# Mutating a nanobody against a Roadblock/LC7 domain protein

The target was a Roadblock/LC7 domain protein from Roseobacteraceae.

Target sequence: MIHSERLDAMRADIAGCSLVSFGDLQTALALRTSSAAPCPREKLDEIFAQAVASFAAADKLAQDMAQGGEPAEDTLVMTPRDLRVFVRSQSNGADVVCAVGDSHEAVPAMIASARELLRVAARGG

Starting nanobody (VHH) sequence: QVQLVESGGGLVQAGGSLRLSCAASGRYFSDLSMGWFRQAPGKEREIVGAINSGGDRTYYADSVRGRVTISRDYAQNTVYLQMNSLKPEDTAVYYCAATYLSSGLALLQEGQAHYWGQGTQVTVSS

Folding the sequences together gives this model.
Amino acid sequence: MIHSERLDAMRADIAGCSLVSFGDLQTALALRTSSAAPCPREKLDEIFAQAVASFAAADKLAQDMAQGGEPAEDTLVMTPRDLRVFVRSQSNGADVVCAVGDSHEAVPAMIASARELLRVAARGG
Amino acid sequence: QVQLVESGGGLVQAGGSLRLSCAASGRYFSDLSMGWFRQAPGKEREIVGAINSGGDRTYYADSVRGRVTISRDYAQNTVYLQMNSLKPEDTAVYYCAATYLSSGLALLQEGQAHYWGQGTQVTVSS
């Protein structure tokens, strides 16, 4: 579990990042969220459903590779208003960080910071 | 802000070899997963192969597997496509593509190739 202060710090440190949420791919639920503006539950549900669907598509592609592709660690979805980066735990495959930004330039930073949050959450794992 | 420039294309006889290069400008080369695509006249563009941002995983299309190798040089910000045993069917414009996602397989998904080069022509004659 991640304290909200860490989510707040990630969002603040990354230009154009308006939302960082930690949750669970198995249940498709947000557990902790940092947002620049109020975020309705319905929007969080949509974002996590996108994460689940995006990883499912990427994993199917990897499973279909003759060369034995690995499950995807990260994925990205573009919407008309924003881009959404999803990074999942390498240790359990269920913990996920969803980050919303406004430019491709922020994607490497969002991925790197999300990995760090997941490492912290996996302490003892 | 990432620009990709292909080179190394040209005319080669069947059975020959070519090495294509894709030089990336910009600060984030080590964060990029990269790949090669090709498009023959009148056909849809198809993947040739891809390499992860970490350089430790590669993918090759069945039509070229065993004949091509993708590698990357982090010091020169360059990805290579070594093509051997070339066939007339390999004649195409070859394009380099990149994504910030950590897996080169992401390039197969619609919309996930964020940057493209201008292409380099490879012509294989009999």

Every structure and outcome described here was predicted by computation rather than measured.

## Round 1: E110L + Q112E

The prediction for E110L + Q112E was that binding went down. Both positions lay in the binder's CDR3, where E110 had no stable contact and Q112 hydrogen-bonded to the backbone of target L76. The variant could not be placed reliably on the target. Glutamate lacks glutamine's hydrogen-bond donor and adds a charge, which may have mattered, but neither mutation was tested alone. The starting design remained the current lead.

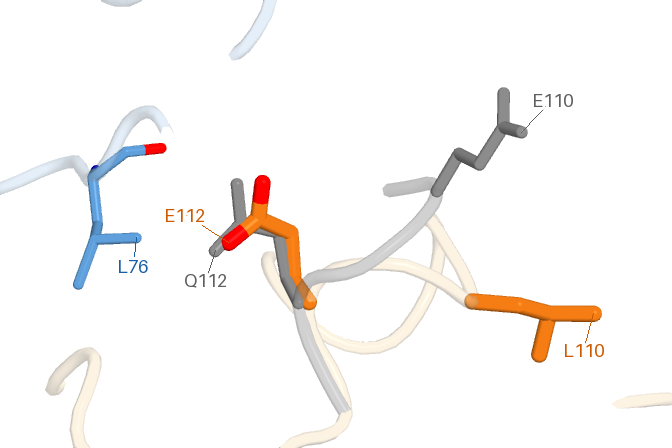
E110L + Q112E near target L76, with the variant laid onto the earlier design's pose, old side chains in gray, new ones in orange and target residues in blue. Only one of the repeated predictions is pictured each time, with dashes for its possible hydrogen bonds; the text follows the consensus of the predictions, so the two can differ.

## Round 2: L101V

L101V left the binder's predicted hold on the target far looser than the current lead's. In CDR3, L101 had rested against target strand residues D74, T75 and L76; with valine, no dependable binding mode emerged. Valine is shorter and branches closer to the backbone, so the position probably needed leucine's reach and shape as well as its hydrophobicity. Leucine was kept.

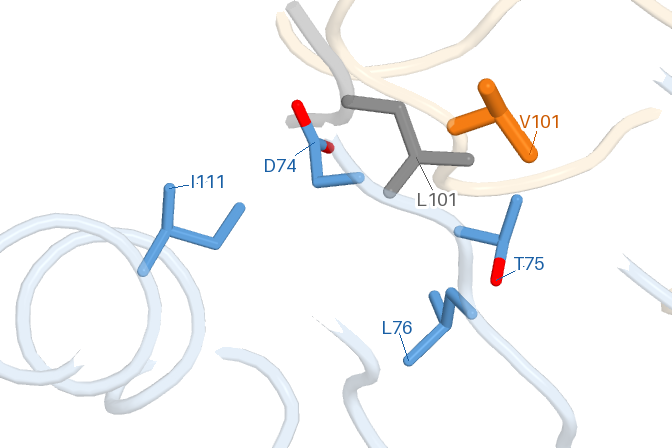
L101V beside target D74, T75, L76 and I111.

## Round 3: Q109F

Once Q109F was in the sequence, the expected affinity was lower. Q109, in CDR3, had only grazed A58 and L61 on a target helix. An aromatic ring might have covered more of that nonpolar surface, but the variant's placement was uncertain, leaving no contacts to explain the loss. The mutation was dropped.

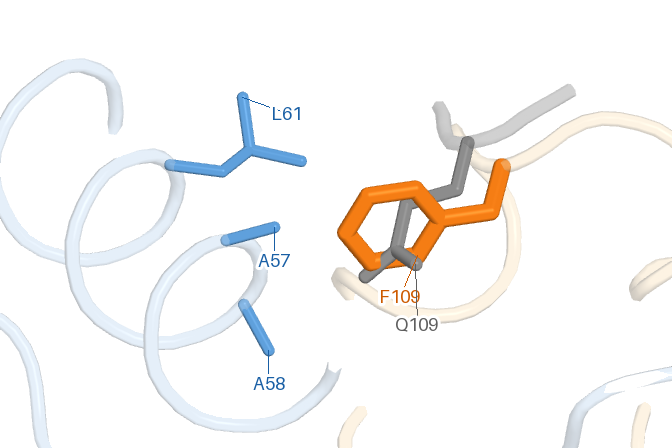
Q109F beside target A57, A58 and L61.

## Round 4: Q112N + H114L

Checked in silico, Q112N + H114L looked like a large upgrade. In CDR3, the shorter N112 gave up glutamine's hydrogen bond to the backbone of target L76 and merely brushed that residue. L114 lay against target H104, as histidine had, while binder Y100 lost its contact with H104.

These contacts did not account for the gain. Leucine may have suited the largely nonpolar surroundings better than histidine, but the credit could not be divided between the mutations. Both were carried forward in the new lead.

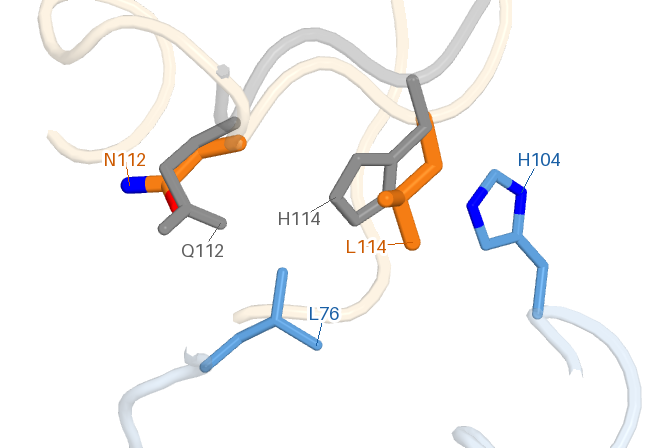
Q112N + H114L beside target L76 and H104.

## Round 5: L108E + L114F

With L108E + L114F, the modelled hold on the target loosened sharply. These CDR3 leucines had covered separate patches, L108 meeting target L61 and M65, and L114 meeting target H104. The variant found no convincing position. A carboxylate against nonpolar side chains was a likely cost, although the larger ring at 114 could also have interfered. Neither mutation was kept.

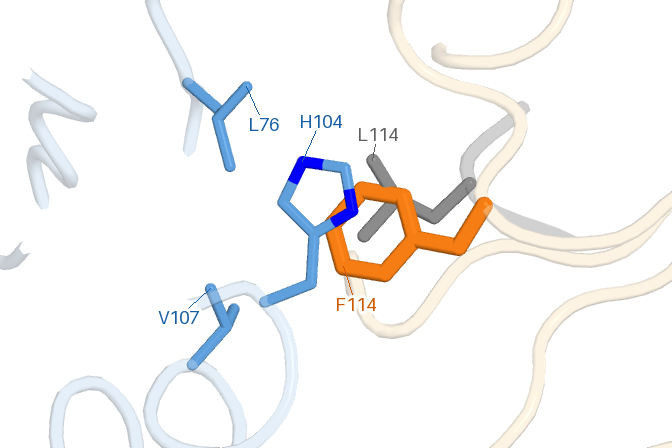
L114F beside target L76, H104 and V107.

## Round 6: Y59N + Y115L

For Y59N + Y115L, the predicted outcome was a large loss of affinity. Y59 in CDR2 had leaned on target M65 and Q67, whereas Y115 in CDR3 had only skimmed target H104. The new complex was too uncertain to interpret. Replacing the broad ring at 59 with a small amide plausibly removed useful packing, though Y115L may have contributed. Both tyrosines stayed.

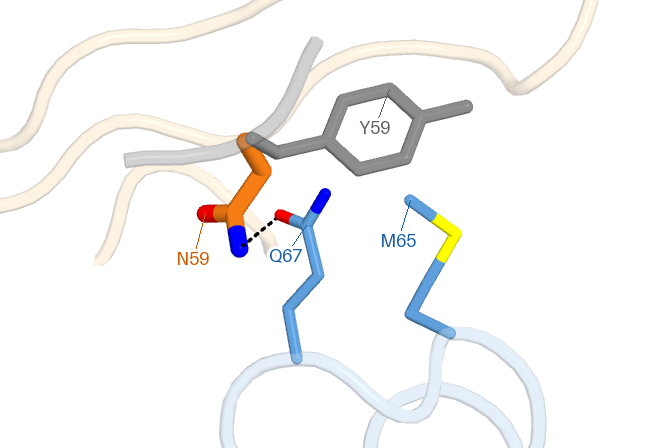
Y59N beside target M65 and Q67.

## Round 7: R57H

The computed call for R57H was that binding went down. In CDR2, R57 had both touched target E70 and formed a salt bridge with it. Histidine preserved the touch but lost the bridge, as expected of a shorter, mostly uncharged side chain. The missing charge pair was the likely cause, and the current lead kept its arginine.

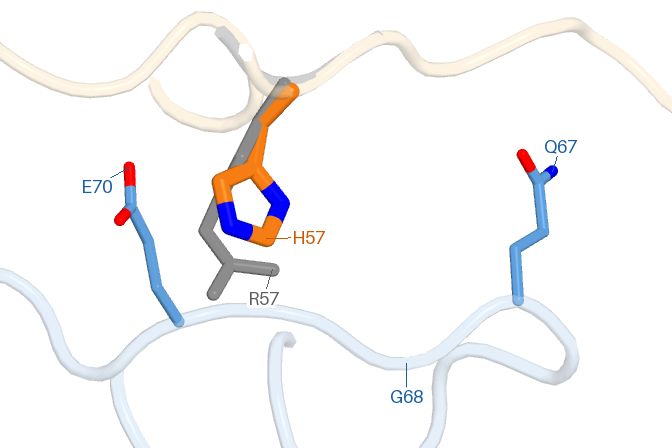
R57H beside target Q67, G68 and E70.

## Round 8: L105V

L105V left the predicted hold about as it was in the current lead. This CDR3 side chain exchanged its contact with target M65 for one with target A62. Elsewhere, binder S102 gained a hydrogen bond to target R115, and binder L114 and Y115 settled against target L76 and H104, respectively. The additions brought no net benefit, but the site appeared to tolerate a smaller hydrophobic residue. Valine was not adopted.

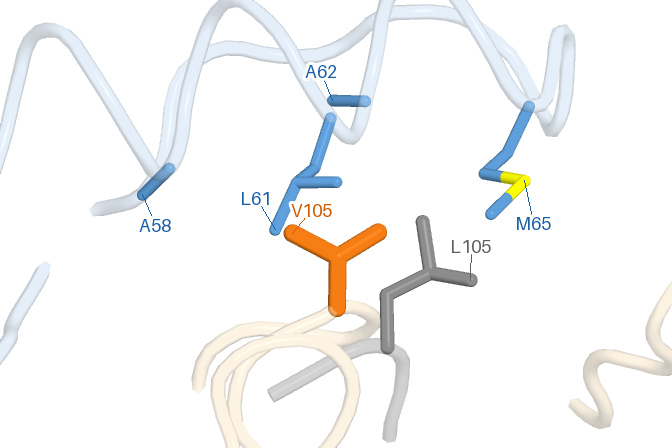
L105V beside target A58, L61, A62 and M65.

## Round 9: Y100R + N112S

Once Y100R + N112S was in place, predicted affinity was much lower. Within CDR3, Y100 had lain against target V107 and P108, while N112 had scarcely reached target L76. No trustworthy pose was obtained for the variant. Charged, flexible arginine was probably a poor substitute for a ring on that nonpolar patch, although the serine's effect was not isolated. The pair was discarded.

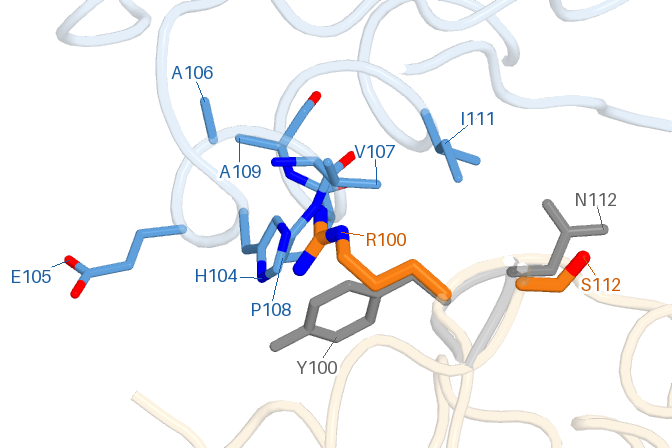
Y100R + N112S, laid onto the earlier design's pose, beside target H104, E105, A106, V107, P108, A109 and I111.

## Round 10: L105F + L108R

In silico, L105F + L108R looked like a severe downgrade. In CDR3, F105 reached target L61, A62 and M65, where leucine had met only M65, and binder L114 gained contact with target L76. R108, however, lost leucine's contact with target L61 and retained only M65. The charge beside this hydrophobic surface may have outweighed any added packing, or the phenylalanine may itself have fitted poorly. The current lead stood.

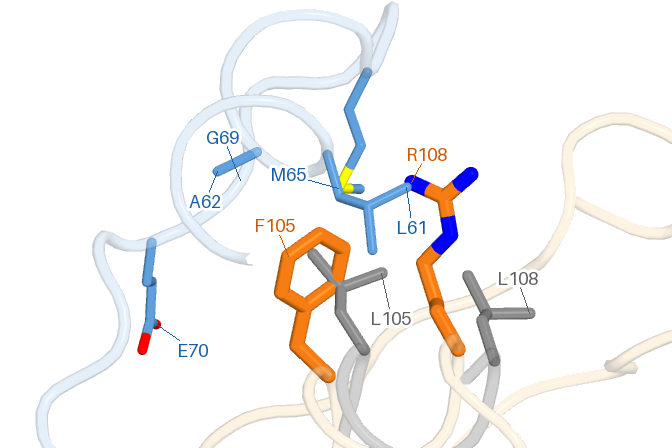
L105F + L108R beside target L61, A62, M65, G69 and E70.

## Round 11: S102L + L108Y

With S102L + L108Y, the binder's computed grip loosened greatly. In CDR3, S102 had hydrogen-bonded to target D74 through both backbone and side chain, and L108 had nestled against target L61 and M65. The variant's orientation could not be established. Leucine removed the hydroxyl at 102, and tyrosine added bulk and a polar tip at 108, so either could have done the damage. Neither was retained.

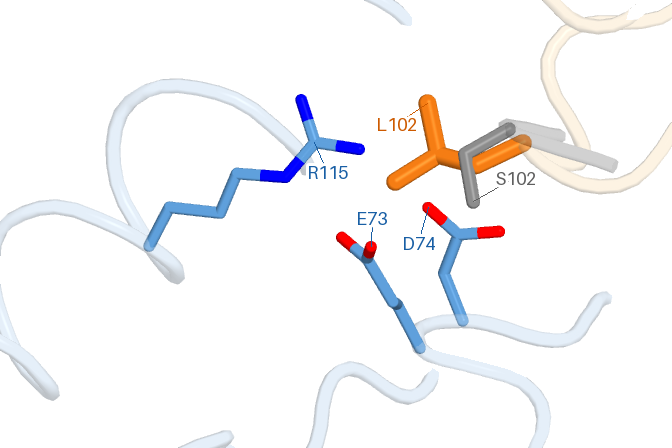
S102L, laid onto the earlier design's pose, beside target E73, D74 and R115.

## Round 12: G104A

The predicted outcome of G104A was a gain of affinity. Neither glycine nor alanine at this CDR3 position made lasting contact with the target. Farther along the loop, however, L114 gained packing against target L76 and a backbone hydrogen bond to target H104, and binder Y115 closed onto H104 too.

Alanine permits fewer backbone conformations than glycine, so it may have steadied the loop in a shape that fitted the target. The variant became the current lead.

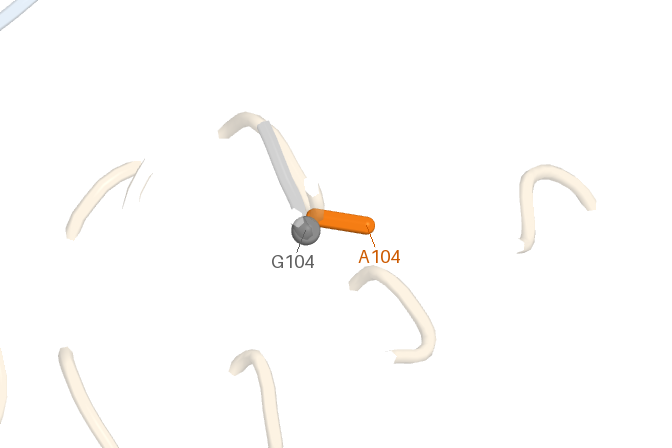
G104A, with no target residue close enough to be drawn.

## Round 13: L114D + Y115G

The call for L114D + Y115G was that predicted binding fell steeply. At the end of CDR3, L114 had by now engaged target L76, M78 and H104, with Y115 also against H104. The variant had no well-defined pose. Aspartate brought a charge to a largely hydrophobic site and glycine removed a ring altogether, which together probably dismantled this part of the interface. Both were rejected.

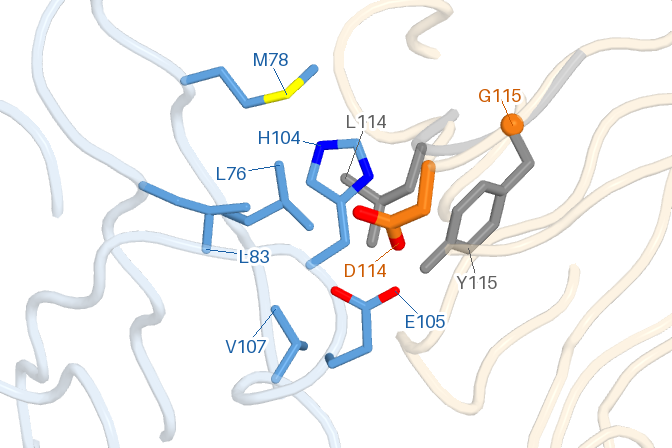
L114D + Y115G, laid onto the earlier design's pose, beside target L76, M78, L83, H104, E105 and V107.

## Round 14: L105I + Q109F

L105I + Q109F left the modelled hold looser than the current lead's. In CDR3, I105 preserved leucine's contacts with target A62 and M65, and F109 kept glutamine's contact with target L61 while adding A57. Nothing in these contacts explained the decline. Because Q109F had also been unfavorable alone, it was the likelier cause, and the pair was set aside.

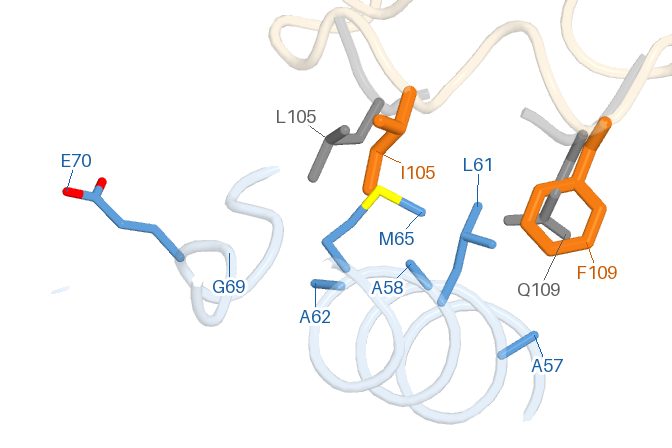
L105I + Q109F beside target A57, A58, L61, A62, M65, G69 and E70.

## Round 15: R57K + L114T

Once R57K + L114T was introduced, the expected affinity was far lower. K57 in CDR2 maintained the salt bridge to target E70 and also lay against it. In CDR3, T114 still touched target H104 but lost the backbone hydrogen bond and the contacts with target L76 and M78; binder Y115 also lost its packing against H104. The losses pointed to the smaller, more polar threonine, although lysine was not tested alone. The current lead was unchanged.

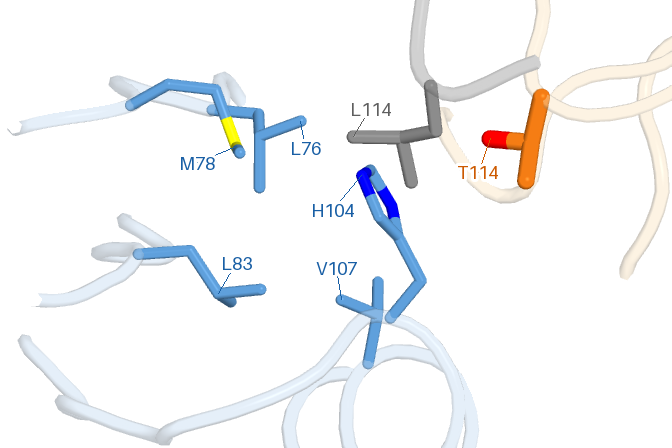
L114T beside target L76, M78, L83, H104 and V107.

## Round 16: L105G

Checked by computation, L105G looked like a downgrade. Removing this CDR3 side chain ended its contacts with target A62 and M65, and a new hydrogen bond from binder S102 to target R115 evidently did not compensate. Taken with the tolerated valine, this suggested that position 105 needed some nonpolar bulk, though glycine could also have made the loop more flexible. Leucine stayed.

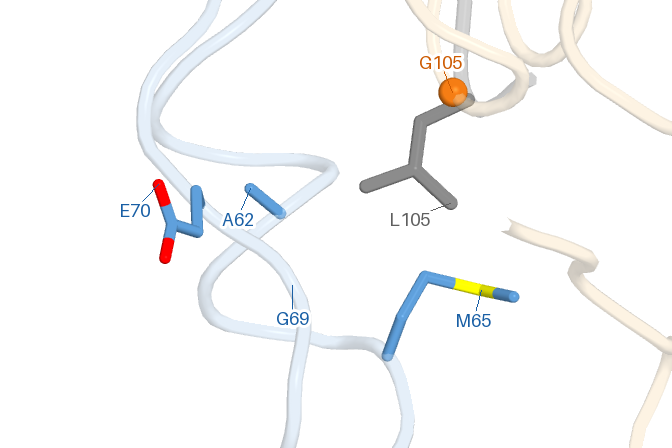
L105G beside target A62, M65, G69 and E70.

## Round 17: D31L + S33T

With D31L + S33T, the predicted hold on the target tightened. In CDR1, residue 31 only grazed target P108 before and after, and residue 33 had no persistent contact in either form. The contacts therefore offered no explanation. Removing a charge near a nonpolar patch or subtly reshaping CDR1 might have helped. Both mutations entered the current lead.

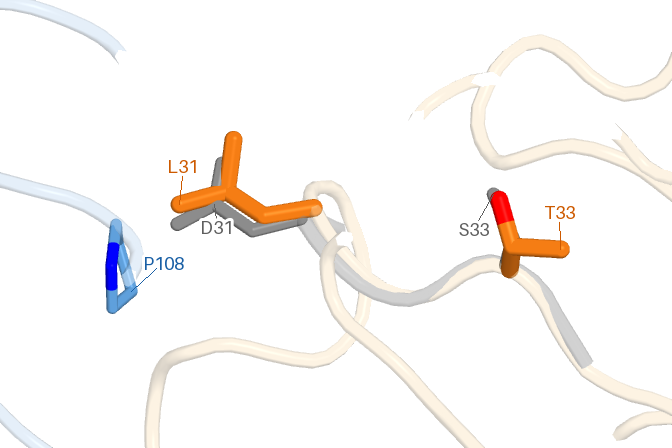
D31L + S33T near target P108.

## Round 18: Y100W + L101T

For Y100W + L101T, the prediction was a large loss of affinity. In CDR3, Y100 had covered target V107 and P108, and L101 had lain along target D74, T75 and L76. The variant could not be positioned with confidence. Threonine shares the short, branched shape of the valine that had fared badly at 101, making it a plausible cause, while tryptophan's own effect remained unknown. Neither was carried forward.

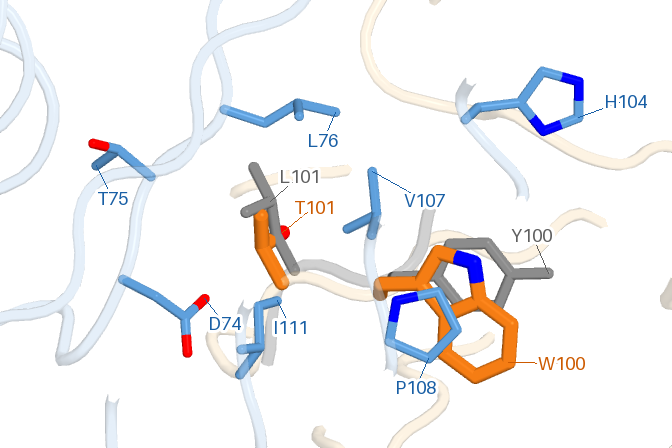
Y100W + L101T beside target D74, T75, L76, H104, V107, P108 and I111.

## The final design: D31L + S33T + G104A + Q112N + H114L

The best design was the lead from round 17. It was predicted to bind far better than the starting nanobody, and its interface was modelled with confidence.

Final sequence: QVQLVESGGGLVQAGGSLRLSCAASGRYFSLLTMGWFRQAPGKEREIVGAINSGGDRTYYADSVRGRVTISRDYAQNTVYLQMNSLKPEDTAVYYCAATYLSSALALLQEGNALYWGQGTQVTVSS

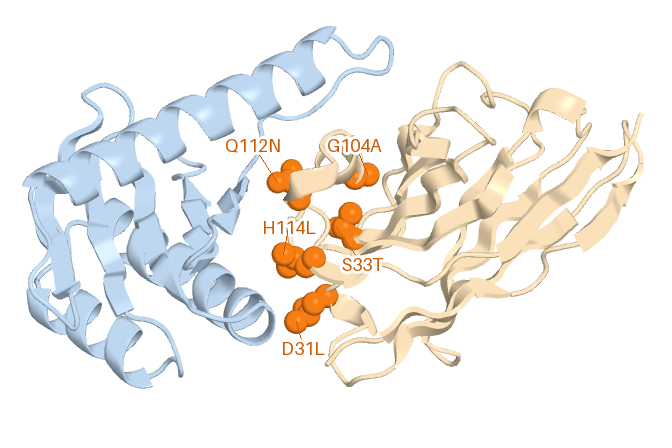
The whole final complex, with the target in pale blue, the binder in pale orange and the side chains that differ from the start as orange spheres.

## What the predictions favored

CDR3 carried most of the interface, chiefly through nonpolar side chains. The predictions favored leucine at binder position 101, along target D74 to L76; at 108, against target L61 and M65; and at 114, against target L76, M78 and H104. Binder position 105, facing target A62 and M65, accepted leucine or valine. Binder tyrosines completed the packing, with Y100 on target V107 and P108, Y115 on target H104 and Y59 on target M65.

Among the binder's polar residues, S102 supplied hydrogen bonds to target D74, and glutamine was preferred to phenylalanine at 109. Arginine was preferred to histidine at 57, although its salt bridge to target E70 was not among the final design's main contacts. Positions with little or no contact also mattered: the predictions favored alanine at 104 and the L31 and T33 pair, while N112 arrived together with L114.

The clearest things to avoid in the binder were a short, branched residue at 101, glycine at 105 and phenylalanine at 109. On the less direct evidence of paired mutations, the predictions also disfavored charge or an aromatic ring at 108, a small polar or charged residue at 114, and loss of the S102 hydroxyl or the contacting tyrosines.